Reading mutations in a minibinder against a ChrR-like cupin protein

The target is a ChrR-like cupin domain-containing protein from Alphaproteobacteria: MDLLNQDKHTWERYTGTSLGRTVDYSGTILGFHDDAHVDVLYRWAPNAYCHFHRHFAPASSIVLEGEFHVYDYVDGKEVGHRIRQVGDYSHTSGIEDHIEQGGPEGALVIFSLYAPDGVLTQRLDDDGSVMQTVTLDALKTKHTALL

The starting design is a helical minibinder of 94 residues: NEELNQYEIQMGTLRRVLKEYQEAAKKLPSIRGDTKEFKKALKEYEKLYEEFKKAVEEGDLKEQRKVSRKIKKVMAEVLRISANIIRKQSAAAQ

Predicted starting complex, target first:
């Protein structure tokens, strides 16, 4: 699949507000490689955010286009801000609360997630309360329905 | 040091998550053992974080790699325990 040919993907768009910020990003499932891995492609609109979320699954990612901002949170306070450029490879092995943002030209980022115990992320309310748990099984069901 | 910052952020998140699990365990006996295991793993993580911080301050790259491997093993255990707790919470909410 040509990752840069975005017209060949079936995108799900997510919009709203999180931490007082405009949410506008899209995702597409690229595939499942075994019972525990999923590859996803995410696209942020210019200067817009994803939802505030807690990450469980170890993840590797590469920035493919634009500029990608990661804001790390502890107890409702921003404690870190990373700016990732095209070609940046990152791996996180742990549980983190964060929100991400596309730069002035947006961002296109590929993620490879490893979730042997099936939990990927939890979407958080602005006060850090869990709103939704995203599991590997839920993504498999969604992906199968779209084929 | 990016690794040191990452571990510190993760430690802060783990401390918050422990408080959440302890509160939930008051109402859900099935996660009390898991919550105690989580607390024990967090204490080991905190110990290793201080060892890693010291290794960074001393510029000891060999010690940094050694401690980082241990931190990653403890985090894998923490994530497994969390997944168990979350599944039990979901089952109880059904």
């Amino acid at each position: 699949m040509d990752l840069l040919n975005q017209d060949k993907h079936t995108w799900e768009r997510y919009t709203g507000t999180s931490l007082g910020r405009t949410v506008d990003y899209s995702g597409t499932i690229l595939g499942f490689h075994d019972d525990a891995h999923v590859d996803v492609l995410y696209r942020w609109a210019p200067n817009a955010y994803c939802h505030f979320h807690r990450h469980f699954a170890p993840a590797s990612s590469i920035v493919l286009e634009g500029e990608f901002h990661v804001y790390d949170y502890v107890d409702g306070k921003e404690v870190g801000h990373r700016i990732r450029q095209v070609g940046d490879y990152s791996h996180t092995s742990g549980i983190e609360d964060h929100i991400e943002q596309g730069g002035p030209e947006g961002a296109l980022v590929i993620f490879s997630l490893y979730a042997p115990d099936g939990v990927l992320t939890q979407r958080l309310d602005d006060d850090g309360s869990v709103m939704q748990t995203v599991t590997l099984d839920a993504l498999k069901t969604k992906h199968t329905a779209l084929l | 040091n990016e690794e040191l910052n990452q571990y510190e952020i993760q430690m802060g998140t783990l401390r918050r998550v422990l408080k959440e699990y302890q509160e939930a365990a008051k109402k859900l006996p099935s996660i009390r053992g898991d919550t105690k295991e989580f607390k024990k793993a967090l204490k080991e993580y905190e110990k290793l974080y201080e060892e890693f911080k010291k290794a960074v301050e001393e510029g000891d790259l060999k010690e940094q790699r050694k401690v980082s491997r241990k931190i990653k093993k403890v985090m894998a255990e923490v994530l497994r325990i969390s997944a168990n707790i979350i599944r039990k919470q979901s089952a109880a909410a059904q």

The site spans strands and loops of the target. The binder's first helix lies against target I95 and E96 and reaches R54, while its third helix rests on the loops carrying target F56, P58 and D117. All structures and binding effects described here are computed by a prediction model, not measured in a laboratory. Each variant is made from the running best, initially the starting design, and compared with it.

Binder V78, in the third helix, has no lasting contact with the target. What does V to L at position 78 do?

Result: The variant ranks far higher and becomes the running best. L78 makes no lasting contact either, and binder Q10 stops packing against target G94, so the contacts do not explain the gain. The larger side chain may improve the binder's own packing.

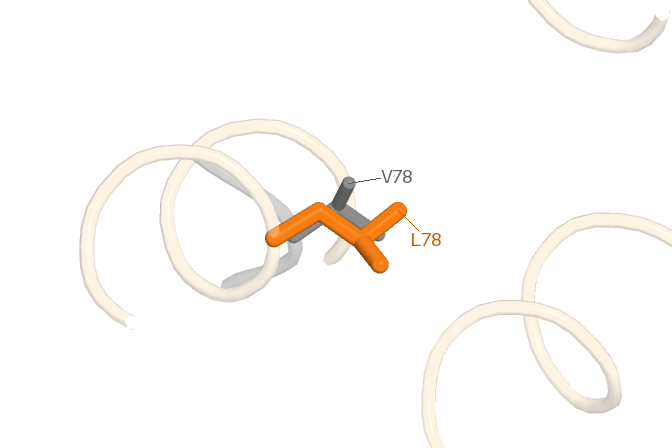
V to L at position 78, with the old side chain gray and the new one orange; target residues, blue in close-ups, are too distant to appear here. In every panel, a dashed line is a polar contact in that particular model; some don't hold up in repeat predictions, and the text doesn't count them.

Binder Q10, in the first helix, hydrogen-bonds to target T92 and E96 and also rests against E96. How does Q to S at position 10 fare?

Result: By the model, this variant is much less likely to bind, and it has no reliable placement on the target. Serine is polar too, but probably too short to reach glutamine's partners.

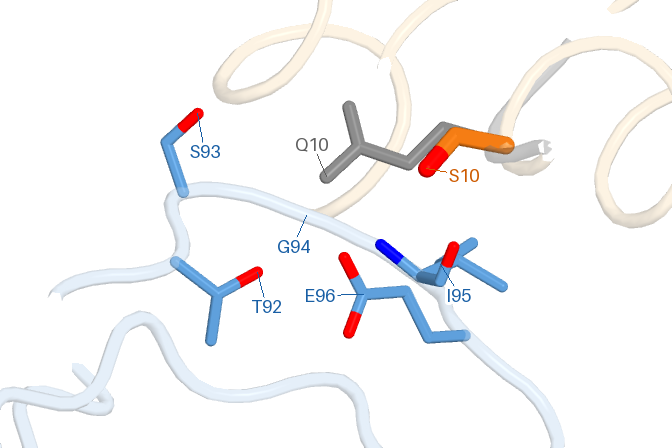
Q to S at position 10, overlaid on the earlier pose beside target T92 through E96.

Binder K72, in the third helix, only grazes target S93. What follows from K to Y at position 72?

Result: The mutation is predicted to weaken binding greatly, leaving the pose uncertain. So faint a contact does not explain this, though a rigid aromatic ring may fit poorly where a flexible chain sat.

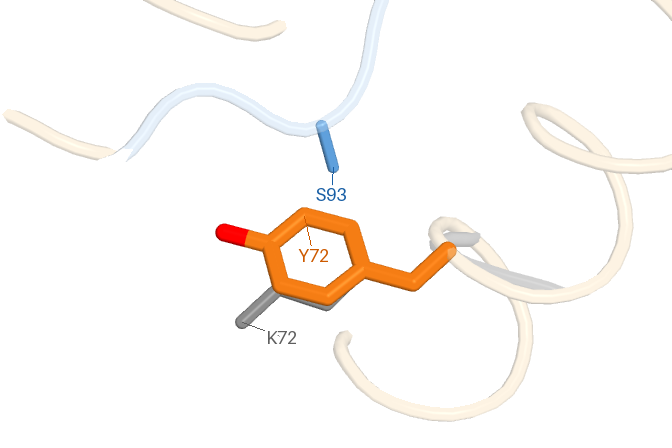
K to Y at position 72, overlaid on the earlier pose near target S93.

Binder L14, in the first helix, sits against target I95, and binder L79, in the third, against target F56 and P58. What happens with L to I at position 14 plus L to Y at position 79?

Result: The modelled interaction gets stronger, and both mutations join L78 in the running best. I14 still meets I95. Y79 keeps F56 and P58, extends to target A57, A115, P116, D117 and V119, and hydrogen-bonds to the V119 backbone. Binder Q10 also regains target G94, and binder T13 picks up target E96. A ring that fills the space between loops and anchors its hydroxyl is a plausible cause, but this variant cannot divide the credit between the mutations.

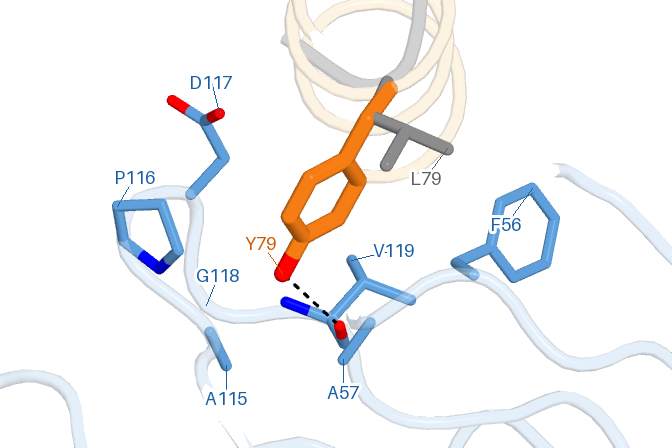
L to Y at position 79, among target F56, A57 and A115 through V119.

Binder Q6, in the first helix, hydrogen-bonds to target E96, while Y79 bridges the target's F56 and V119 loops. What is the effect of Q to V at position 6 with Y to N at position 79?

Result: The pair is expected to hurt. V6 merely brushes E96, and N79 bonds to the F56 backbone without tyrosine's broad packing. Either loss could account for the drop.

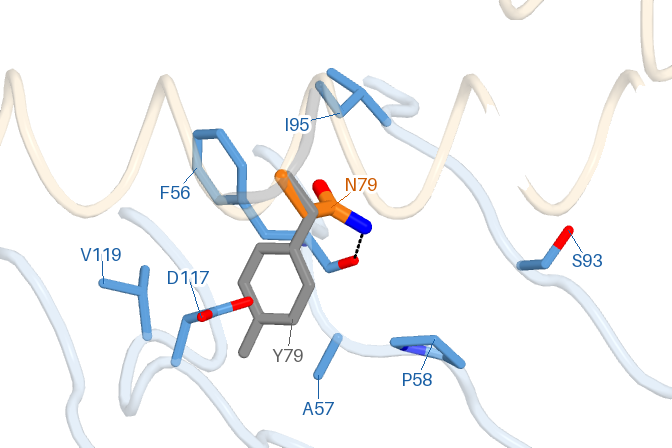
Y to N at position 79, with target F56, P58, D117 and V119.

Binder R16, in the first helix, forms a salt bridge with target D75 and a hydrogen bond to the backbone of target D127, while K72 skims target S93. Where does R to P at position 16 with K to Y at position 72 rank?

Result: It ranks far lower, and the model cannot settle on a pose. Proline removes the charge and tends to break helices, but Y72 was already very costly alone, so proline's share is unknown.

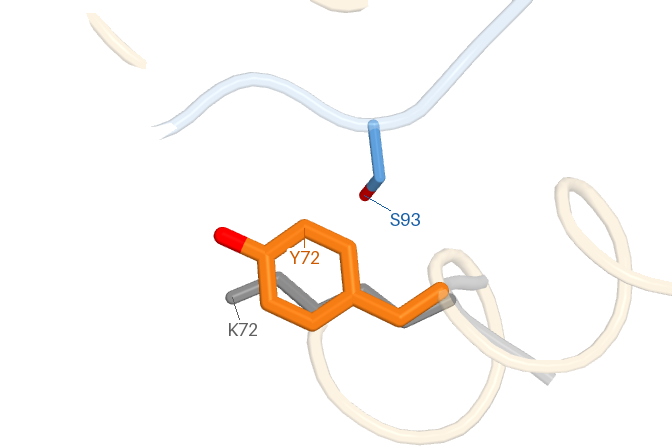
K to Y at position 72 in this variant, laid onto the earlier pose by target S93.

Binder Y79 packs from target F56 across to V119, whose backbone it bonds. How does another aromatic residue compare, with Y to W at position 79?

Result: The modelled interaction gets weaker. W79 keeps F56 and P58 but turns toward target S93 and I95, bonding to the S93 backbone and leaving the V119 loop. Tyrosine's shape and hydroxyl therefore seem to matter more than aromatic size.

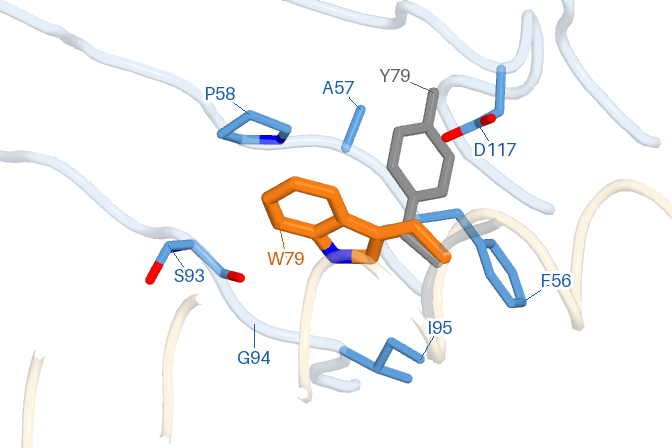
Y to W at position 79, with target F56, P58, S93 and I95.

Binder I86, in the third helix, nestles among target F56, V119, Q122 and T133. What comes of I to F at position 86?

Result: Binding is predicted to weaken sharply, with no dependable pose. This nook probably suits a compact, branched side chain better than a long, flat ring.

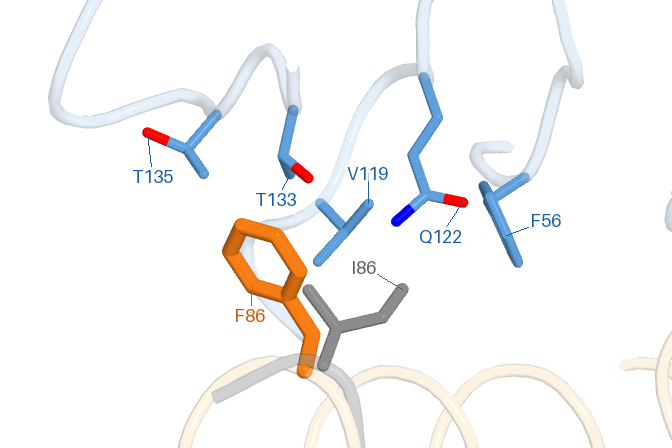
I to F at position 86, overlaid on the earlier pose among target F56, V119, Q122 and T133.

Binder Y79 and I86 both touch target F56 and V119. What does the model make of Y to Q at position 79 with I to F at position 86?

Result: It ranks the variant far below the running best. Q79 bonds to the backbones of target F56 and S93 and lies against F56 and I95, while F86 meets target T133 and T135. Neither reaches V119, which may contribute, although F86 alone already brought a large drop.

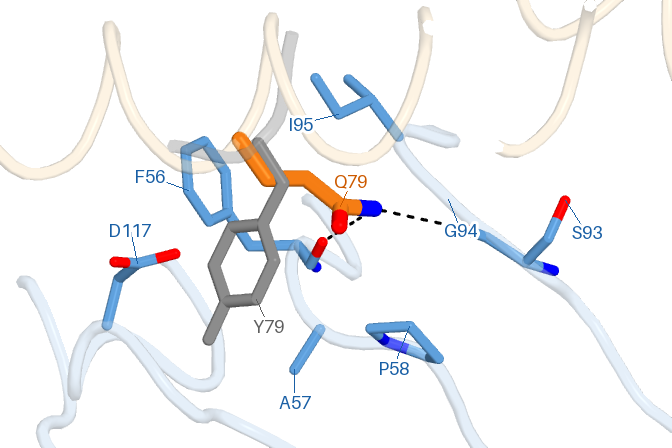
Y to Q at position 79, with target F56, S93 and I95.

Binder Q6 hydrogen-bonds to target E96, whereas binder E23, further along the first helix, has no persistent target contact. What if Q to K at position 6 accompanies E to K at position 23?

Result: Together they are expected to hurt badly. Lysine might seem a natural partner for E96, yet K6 bonds to the backbone of target H91 instead. K23 still has no steady partner on the target. The lost E96 bond is a possible cause, as is an effect of the charge reversal within the binder.

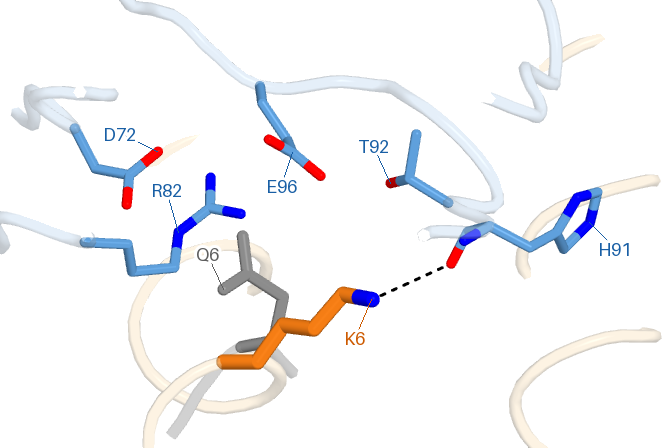
Q to K at position 6, with target D72, R82, H91 and E96.

Binder K72 makes only glancing contact with target S93. What does reversing its charge do, with K to E at position 72?

Result: Predicted binding is about unchanged, and the running best keeps K72. E72 touches S93 just as lightly. Charge seems to matter little here, which points to shape or bulk as the trouble with tyrosine.

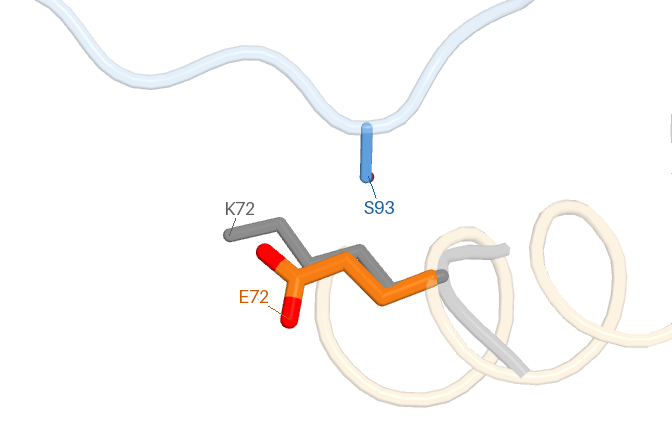
K to E at position 72, beside target S93.

In the first helix, binder T13 lies against target I95 and E96, and binder I14 against I95. How do T to I at position 13 and I to L at position 14 fare together?

Result: The variant is far less likely to bind, by the model. Both positions keep their partners and I13 adds target D97, but binder Q10 no longer packs against E96. A larger, nonpolar residue may sit poorly beside these acidic residues. Undoing the earlier mutation at position 14 may also cost something.

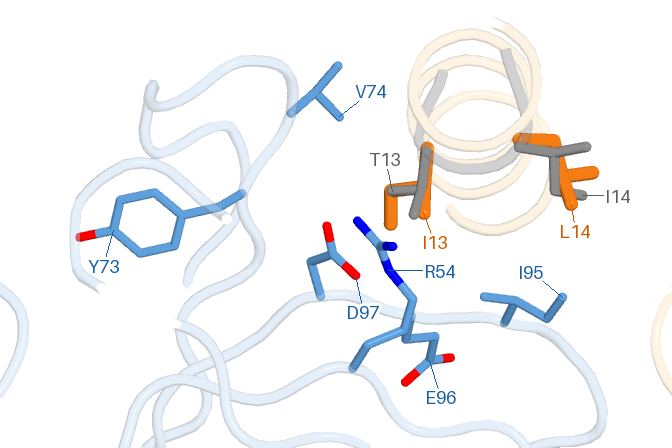
T to I at position 13 and I to L at position 14, with target I95, E96 and D97.

Binder E20, in the first helix, forms a salt bridge with target R54. What is predicted for E to W at position 20?

Result: The modelled interaction gets much weaker, and the binder's placement becomes unreliable. Tryptophan removes the negative charge facing R54 and adds considerable bulk, either of which could be responsible.

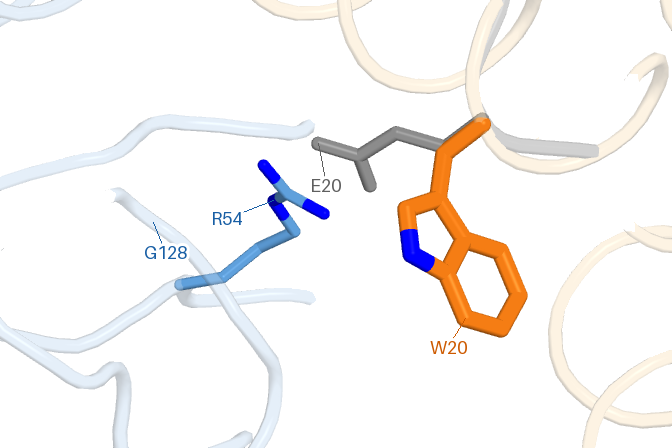
E to W at position 20, overlaid on the earlier pose near target R54 and G128.

Binder Y21, in the first helix, just brushes target F56, while Y79 packs between that residue's loop and the V119 loop. What about Y to L at position 21 with Y to I at position 79?

Result: This variant ranks far lower and yields no trustworthy pose. Isoleucine lacks tyrosine's reach and hydroxyl, in keeping with the other replacements at position 79, but the loss of Y21 may matter too.

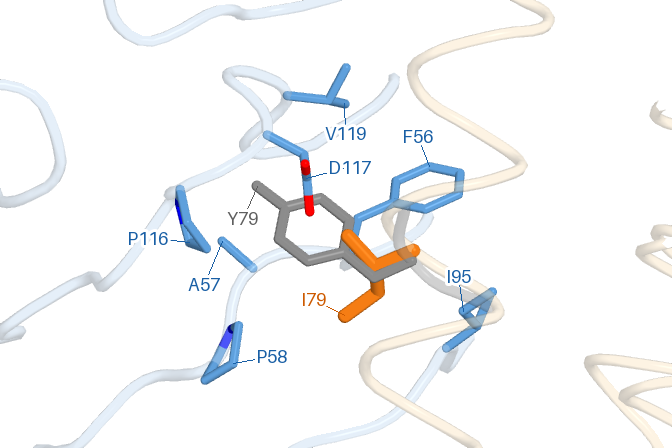
Y to I at position 79, overlaid on the earlier pose among target F56, P58, D117 and V119.

In the first helix, binder I9 rests on target D72 and V79, and I14 on target I95. What happens with I to M at position 9 and I to F at position 14?

Result: The mutations are predicted to weaken binding severely, and no clear pose emerges. Both remain hydrophobic, so their longer side chains may disturb the helix's close fit, though neither is tested alone.

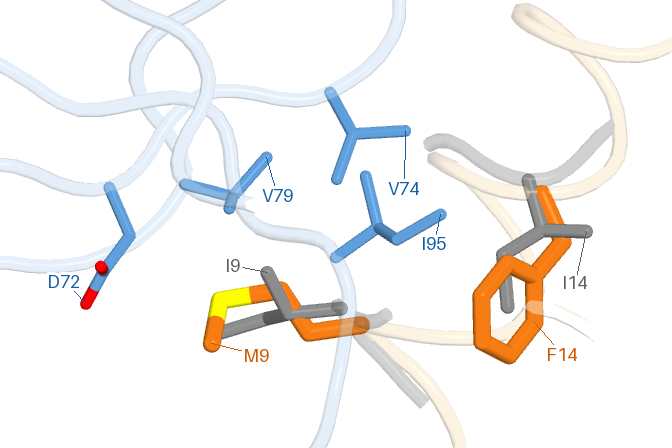
I to M at position 9 and I to F at position 14, overlaid on the earlier pose with target D72, V74, V79 and I95.

The best design overall carries L to I at position 14, V to L at position 78 and L to Y at position 79, and it ranks far higher than the start: NEELNQYEIQMGTIRRVLKEYQEAAKKLPSIRGDTKEFKKALKEYEKLYEEFKKAVEEGDLKEQRKVSRKIKKVMAELYRISANIIRKQSAAAQ

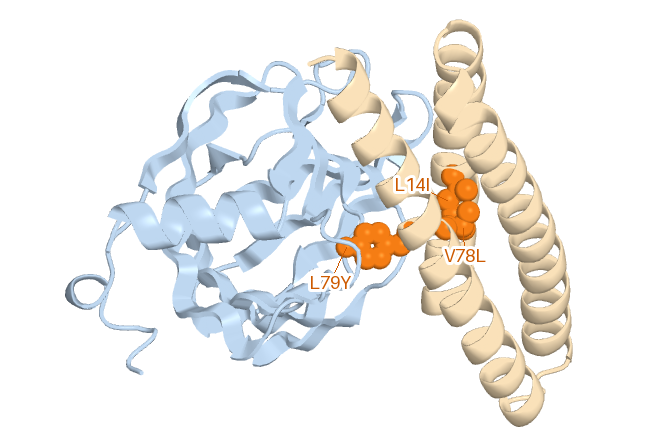
The whole final complex, with the target pale blue, the binder pale orange and the side chains that differ from the start as orange spheres.

Against this target, the predictions favor a third helix with tyrosine at position 79, spanning the target's F56 and V119 loops and bonding to the V119 backbone, and a compact isoleucine at position 86. They also favor leucine over valine at position 78, despite its lack of steady target contact. On the first helix, they favor glutamine at position 10, and probably at 6, to hydrogen-bond with target E96, and glutamate at 20 to pair with target R54. Binder R16 opposite target D75, the small polar T13, and the branched, hydrophobic I9 and I14 also look worth keeping, though that evidence comes from paired mutations.

The predictions argue against shortening the side chain at position 10, replacing Y79, or placing large aromatic rings at positions 20, 72 and 86. Position 72 accepts a flexible side chain of either charge.